# Side-chain changes in an antibody Fv against a Burkholderiaceae pilus biosynthesis protein

The starting design is a 236-residue antibody Fv that has no reliably predicted position on its target, so its contacts cannot be assigned. The target is a toxin co-regulated pilus biosynthesis protein Q C-terminal domain-containing protein from Burkholderiaceae, and the sequence used may be a single domain of it.

Target: MATRVTSHKTDAPDPQSSADTAVSFALVGGQSLETQLSGWAKQAGWAITWNTPDDWVVPHDYAYGTDFQSAVEKVFTQMAEDGADVRADIWKGNHSVVVDKAGVME

Starting design: VH: QVQLQQSGPRLVRPSQTLSLTCAISGDSVSTRNILWSWIRQSPSRGLEWLGRTGYHTRWFNDYAVSVKSRITVNPDTSRNQFTLQLNSVTPEDTALYYCARETTRGGSPYIYFDYWGQGTLVTVSS VL: QSALTQPASVSGSPGQSITISCTGTSSGVGRGSSVSWYQQHPDKAPKVLLYEVSKRPSGVSSRFSGSKSGNTASLTISGLQAEDQADYHCSSATFFRPSVFGGGTKLTVL

Computed backbone of the complex, before any changes:
């Protein structure tokens, strides 16, 4: 079973790029992954759609950096190495992340 | 000098609950970003991680799928210890049980087990 | 049943070097996983030898070294000593996946 991260380019202008934002995207141990990523998305002006019944408890604190897209990519890359049945499709032009089961053929 | 001292009964009847205690010295069960695990060992399955507890702003647990329906790991801050309860045991639960501390180093996301209890052999038999 | 495959036994003579392998699927030992190694003498609890593939905790001899290539991690013991006779366990973890263990390797020093 493999977790996939797919980033989709568009011709739309990318409103993200403020290097002066002092926001760090971090996971806090003992809390839901879905809840925390939803909080990241709200903070960054992105939308996240969680289309799987699965969720994970984060085991300990870990920081992923200051760029939302890169941070999400890192999280789901780690989950792919874990063999989790999940994938993320990242739509940069629409500021949207869609999370599905990795084993779904759609 | 972290030390983990285990206690609990060594013989448990089938269908009963296996209960073990791990007392901690040299650290606190509530230390942030430290996790406290139970691991068992049998000749047929080797080492097998069962579950853990940890504290951040609140207590949380994480359990192996194989035992998730039967296991509880509870911290006890007043006695600085944590316990294993495994319900509805069968002879296949006969094993040497260890408690262990999980930690990471230098901001790494990857855990390892740096301190282990002495082990408790639990036999599940009529 | 073990997610990580280790040889059941290895042997060597004092002074020699030996290597113990730990092989998993791509999710078990590959990129994004970290491997640790534990030494277990008879009737004793395991003790960590290496973490993050090759790092040694304080007090562990430099005779113990580790590496990882593809889906295989390796523990190498150089200058083999009688006291090295023990069981050796590999373990793999990712950030989200709890640790899994290999089946263990019994090292005999001849």

All structures are models, and the effect of each change on binding is computed rather than measured. Binder residues are marked HC (heavy chain) or LC (light chain), and unmarked residues belong to the target. Numbering runs sequentially along each chain and follows no antibody scheme. Each trial modifies the best design so far, the incumbent, and is compared with it.

## 1. LC F95I

A branched aliphatic side chain replaces an aromatic ring in CDR-L3 whose partners are unknown. Predicted binding is weaker, and the starting design stays. The variant's position is also uncertain, so contacts cannot explain the loss.

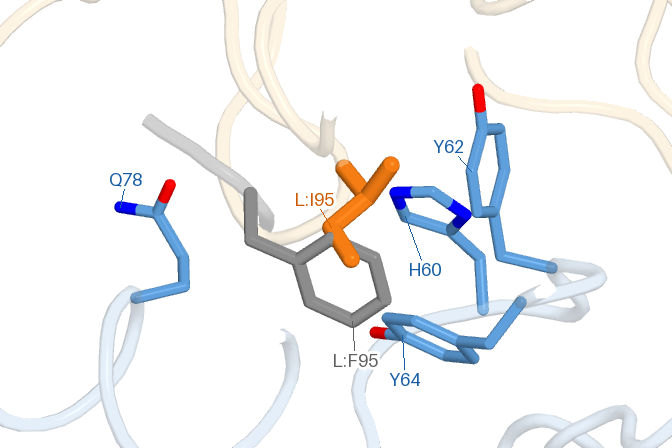
LC F95I near target H60, Y62, Y64 and Q78, with the old binder laid onto the new pose, the old side chain gray, the new one orange and target residues blue. Here and below, any dashes link polar atoms that lie close in one sampled model; the text goes by what most predictions agree on, which may be fewer bonds.

## 2. HC F60R/LC S26F

Arginine replaces a ring in CDR-H2, and phenylalanine replaces a small polar residue in CDR-L1. Neither original residue has assignable contacts. Predicted affinity falls, and both changes are dropped. The complex remains ill defined, and the two effects cannot be separated.

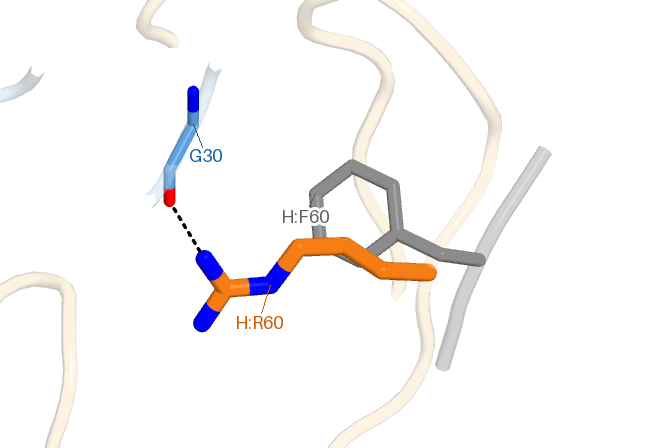
HC F60R near target G30, with the old binder laid onto the new pose.

## 3. HC H56K

A CDR-H2 histidine with no established partner becomes a long, positively charged lysine. The change is predicted to be damaging and is not kept. No dependable structure emerges to show why.

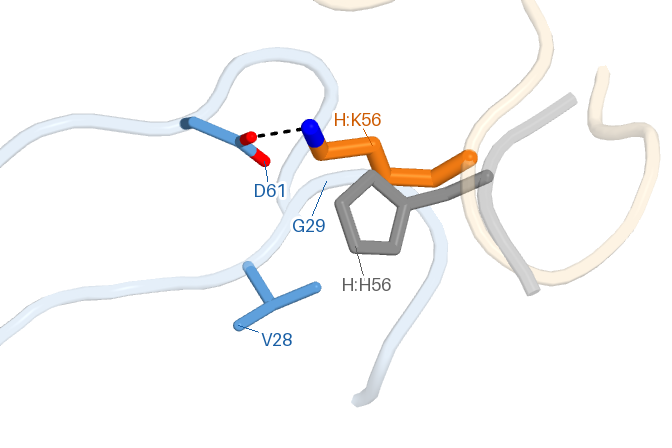
HC H56K with target V28, G29 and D61.

## 4. HC F60I

Isoleucine replaces the CDR-H2 phenylalanine, whose contacts are undefined. Predicted affinity decreases, leaving the incumbent in place. Placement is still uncertain, but the result suggests that hydrophobicity alone does not substitute for the flat ring.

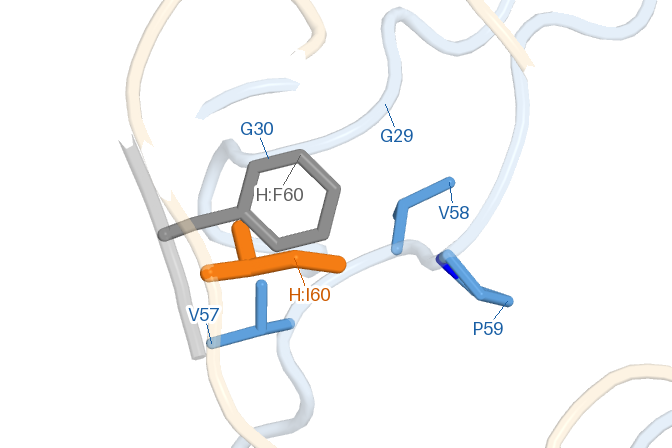
HC F60I with target G29, G30, V57, V58 and P59.

## 5. LC F96L

Another CDR-L3 phenylalanine without assigned partners becomes leucine. This is predicted to be tolerated, though it brings no gain and is not adopted. Leucine may preserve enough nonpolar bulk, but neither model is firm enough to confirm that.

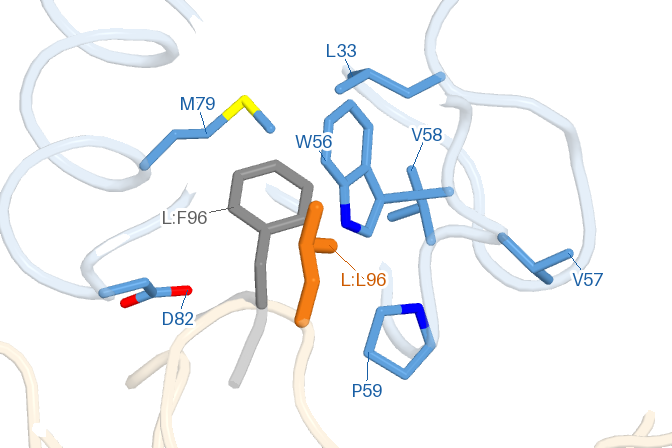
LC F96L with target L33, W56, V58, P59 and M79.

## 6. HC I111F

In CDR-H3, an isoleucine with unknown contacts gives way to a larger, rigid ring. Predicted binding is weaker, so isoleucine stays. The binder's orientation remains unresolved, as does the cause.

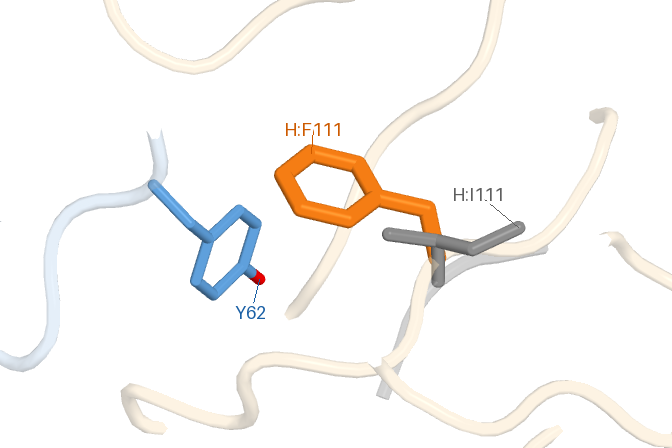
HC I111F near target Y62, with the old binder overlaid on the new pose.

## 7. HC N33Y

A bulky tyrosine replaces a compact CDR-H1 amide that has no defined partner. Predicted affinity falls, and the change is discarded. The model offers no trustworthy contacts to account for this.

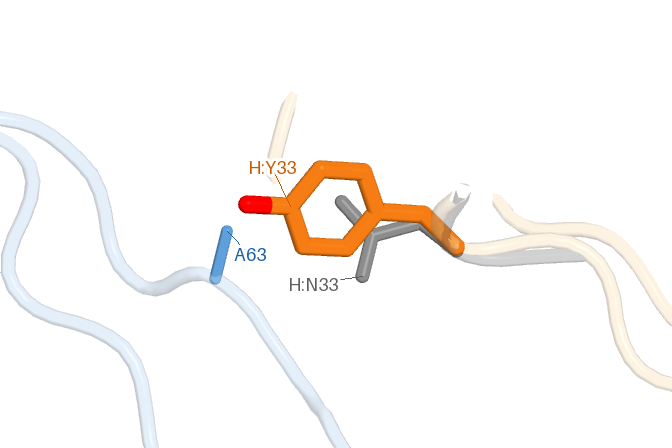
HC N33Y near target A63, with the old binder overlaid on the new pose.

## 8. LC F95D

A short, negatively charged aspartate replaces LC F95, whose surroundings are uncertain. The change is predicted to be damaging, and the starting design remains the incumbent. Neither isoleucine nor aspartate matches the ring in this background, for reasons the unsettled models do not reveal.

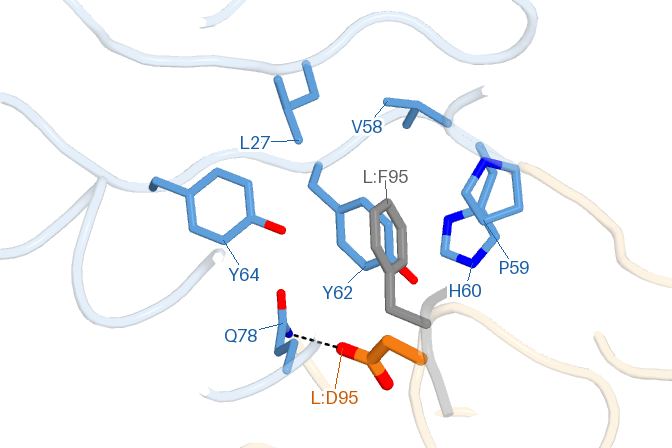
LC F95D with target L27, P59, H60, Y62 and Q78.

## 9. HC H56S

The CDR-H2 histidine, with no established partner, becomes a small, polar serine. Predicted binding is far stronger, and this variant becomes the incumbent.

The binder now has a defined position, with HC S56 lying against G29 and hydrogen bonding to D61, thereby linking two target loops. A short hydroxyl side chain probably fits close to the glycine while still reaching the carboxylate. Lysine fares poorly despite a charge complementary to D61, which suggests that size matters more than charge here.

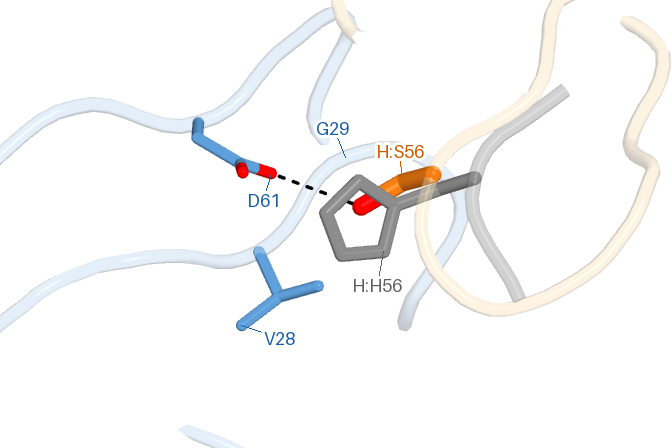
HC H56S with target V28, G29 and D61.

## 10. HC I111L

HC I111, which only grazes H60, becomes its isomer leucine. Predicted affinity is essentially unchanged, and the incumbent stands.

Leucine rests more fully against H60, and LC T94 gains a hydrogen bond to D82. However, the LC F95 backbone loses its bond to D82, and LC F96 leaves L27 and Q78. These gains and losses may cancel.

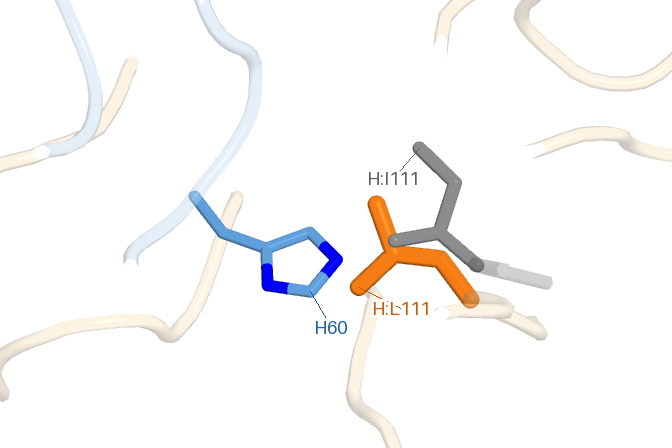
HC I111L with target H60.

## 11. LC F95A

Alanine removes the ring of LC F95, a residue that contacts V58, P59, H60 and Y62 and hydrogen bonds to D82 through its backbone. Predicted affinity decreases, so phenylalanine is retained.

Alanine keeps the backbone bond but otherwise meets only Q78. LC F96 gains V58 while losing L33 and Q78, and HC N33 parts from H60. In this background, the rearrangement apparently fails to repay the loss of the ring's broad contact.

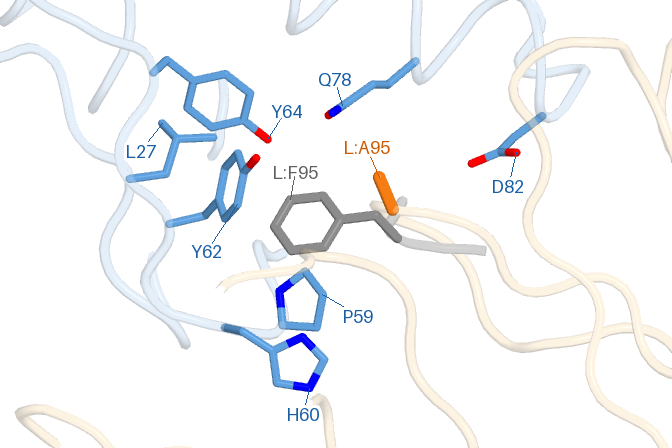
LC F95A with target P59, H60, Y62, Q78 and D82.

## 12. HC I111L/LC T94G

Leucine replaces HC I111, at the edge of H60, while glycine replaces LC T94, a CDR-L3 residue lying against D82. Predicted affinity rises, and both changes are carried forward.

HC L111 settles against H60. LC G94 hardly reaches D82, but the LC R97 backbone gains a hydrogen bond to that aspartate. The HC G107 backbone bond to Y62 and the LC F96 contact with Q78 are lost. Since leucine alone is neutral in trial 10, the gain points to the glycine, by itself or together with leucine. Its flexibility may let CDR-L3 present its backbone more favorably to D82.

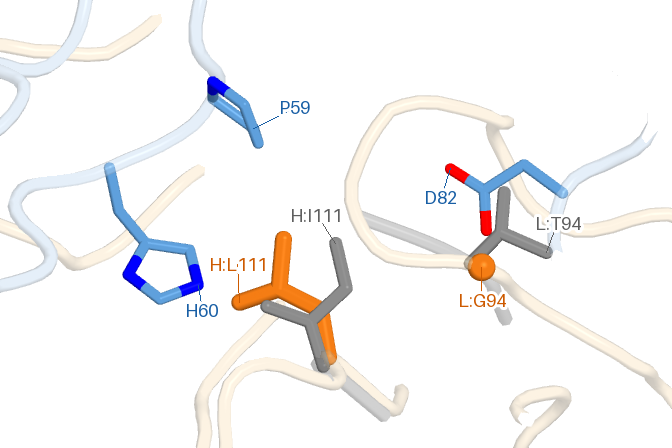
HC I111L/LC T94G with target P59, H60 and D82.

## 13. HC L35G/HC L111R

Glycine replaces the CDR-H1 leucine that touches P59, and arginine replaces the CDR-H3 leucine that touches H60. Predicted binding holds about level, and the pair is not adopted.

HC G35 makes no consistent contact, whereas HC R111 keeps H60 and hydrogen bonds to the P59 backbone. HC G107 regains its bond to Y62 and LC F96 reaches P59, but HC N33 loses H60. The new interactions plausibly offset the lost packing, although neither change is tested alone.

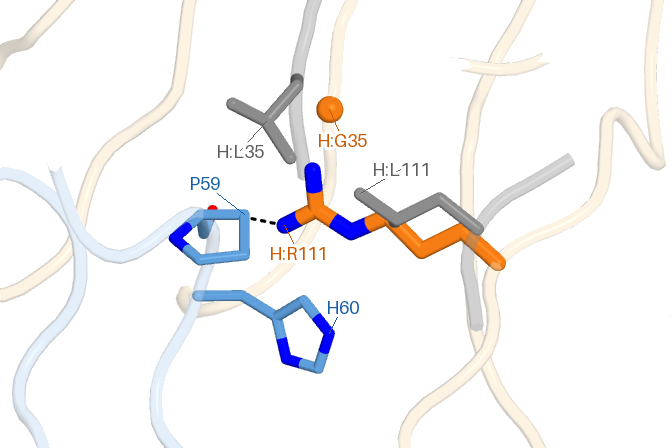
HC L35G/HC L111R with target P59 and H60.

## 14. LC F95A

Alanine replaces LC F95, which now neighbors LC G94, contacts P59, H60 and Y62, and has a backbone bond to D82. The change is predicted to be advantageous and joins the incumbent.

As in trial 11, alanine meets Q78 and keeps the D82 bond. LC F96 trades L33 and W56 for P59, LC S27 reaches D82, and HC G107 bonds to Y62, while HC N33 loses H60. Only HC I111L/LC T94G distinguishes this variant from that of trial 11. One reading is that the adjacent glycine lets the loop settle once the ring is gone, though the leucine may also contribute.

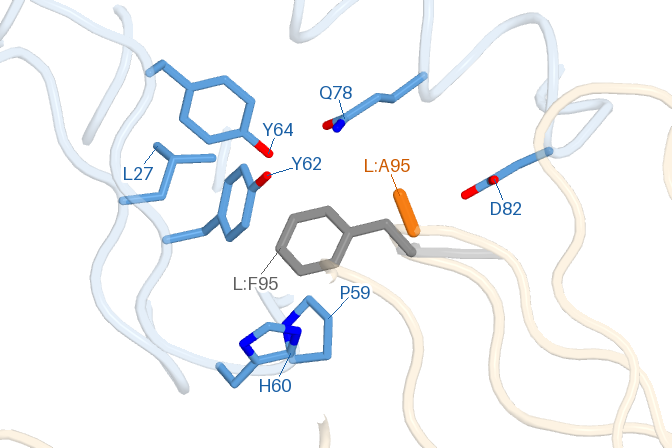
LC F95A with target L27, P59, H60, Y62, Q78 and D82.

## 15. HC F60K

Lysine replaces HC F60, whose ring lies across G29 and G30. Predicted affinity falls sharply, and the incumbent is kept.

Lysine retains G30 but exchanges G29 for V57 and P59. HC S56 gains a bond to the G29 backbone, while the HC G107 bond to Y62 and the LC S27 contact with D82 disappear. Consecutive glycines expose backbone that a flat ring probably covers better than a flexible or branched chain. This fits the loss with isoleucine and, less directly, that of the pair containing arginine in trial 2.

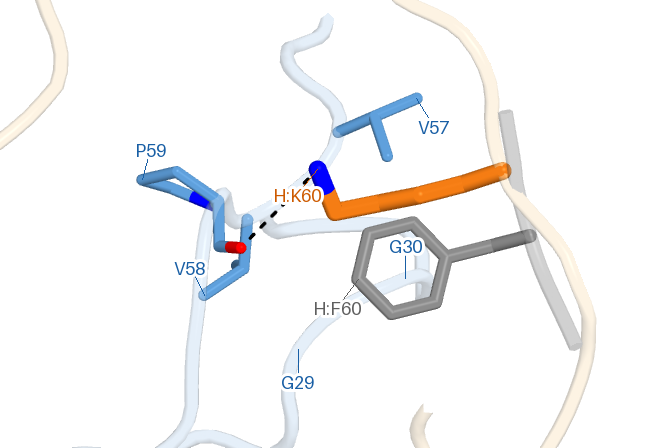
HC F60K with target G29, G30, V57, V58 and P59.

## 16. LC R31K

In CDR-L1, lysine replaces an arginine that forms a salt bridge with E81. The change is predicted to be tolerated, but without a gain arginine stays. Lysine only brushes E81, suggesting that the bridge adds little or that a nearby positive charge suffices.

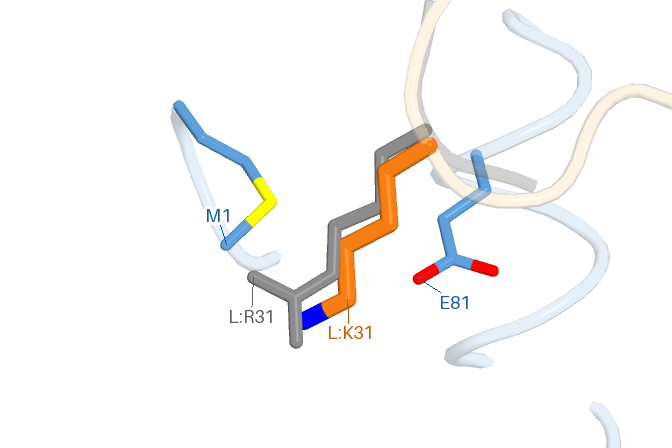
LC R31K with target M1 and E81.

## The best design and what the predictions favor

The best design is that of trial 14, carrying HC H56S/HC I111L/LC T94G/LC F95A. Its predicted binding is far stronger than that of the starting design, and its interface is modelled with confidence.

Best design: VH: QVQLQQSGPRLVRPSQTLSLTCAISGDSVSTRNILWSWIRQSPSRGLEWLGRTGYSTRWFNDYAVSVKSRITVNPDTSRNQFTLQLNSVTPEDTALYYCARETTRGGSPYLYFDYWGQGTLVTVSS VL: QSALTQPASVSGSPGQSITISCTGTSSGVGRGSSVSWYQQHPDKAPKVLLYEVSKRPSGVSSRFSGSKSGNTASLTISGLQAEDQADYHCSSAGAFRPSVFGGGTKLTVL

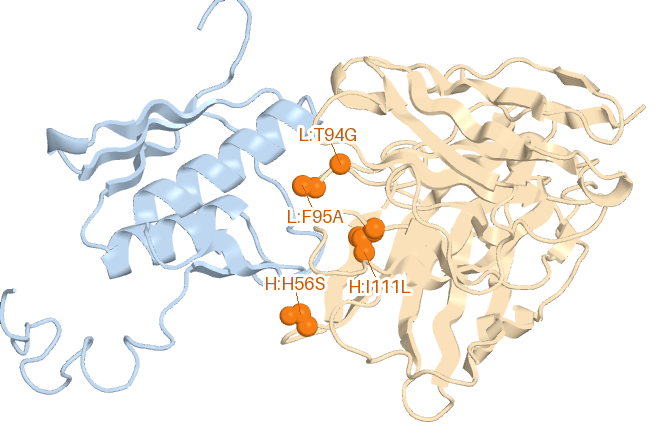
The whole complex, with the target pale blue, the binder pale orange and side chains that differ from the start as orange spheres.

On the heavy chain, the predictions favor a small hydrogen-bonding residue at HC 56, between G29 and D61, and an aromatic ring at HC 60, over G29 and G30. These positions show the largest effects, and lysine is disfavored at both. Around them, HC R32 forms a salt bridge with D61, HC N33 bonds to the D61 backbone and HC T57 bonds to Q31. The backbones of HC G107 and HC P109 engage Y62 and H60, respectively. Leucine suits HC 111, beside H60, whereas the aromatic residues tried there and at HC 33 weaken predicted binding in the starting background.

On the light chain, the models favor a compact CDR-L3 that offers backbone hydrogen bonds from LC 95 through LC 97 to D82. LC F96 occupies a largely nonpolar patch formed by L27, V58, P59, V75, Q78 and M79, suggesting a need for hydrophobic bulk. Either arginine or lysine serves at LC 31, near E81. Alanine at LC 95 is favored only once LC G94 and HC L111 are present, so the predictions argue against removing that ring on its own.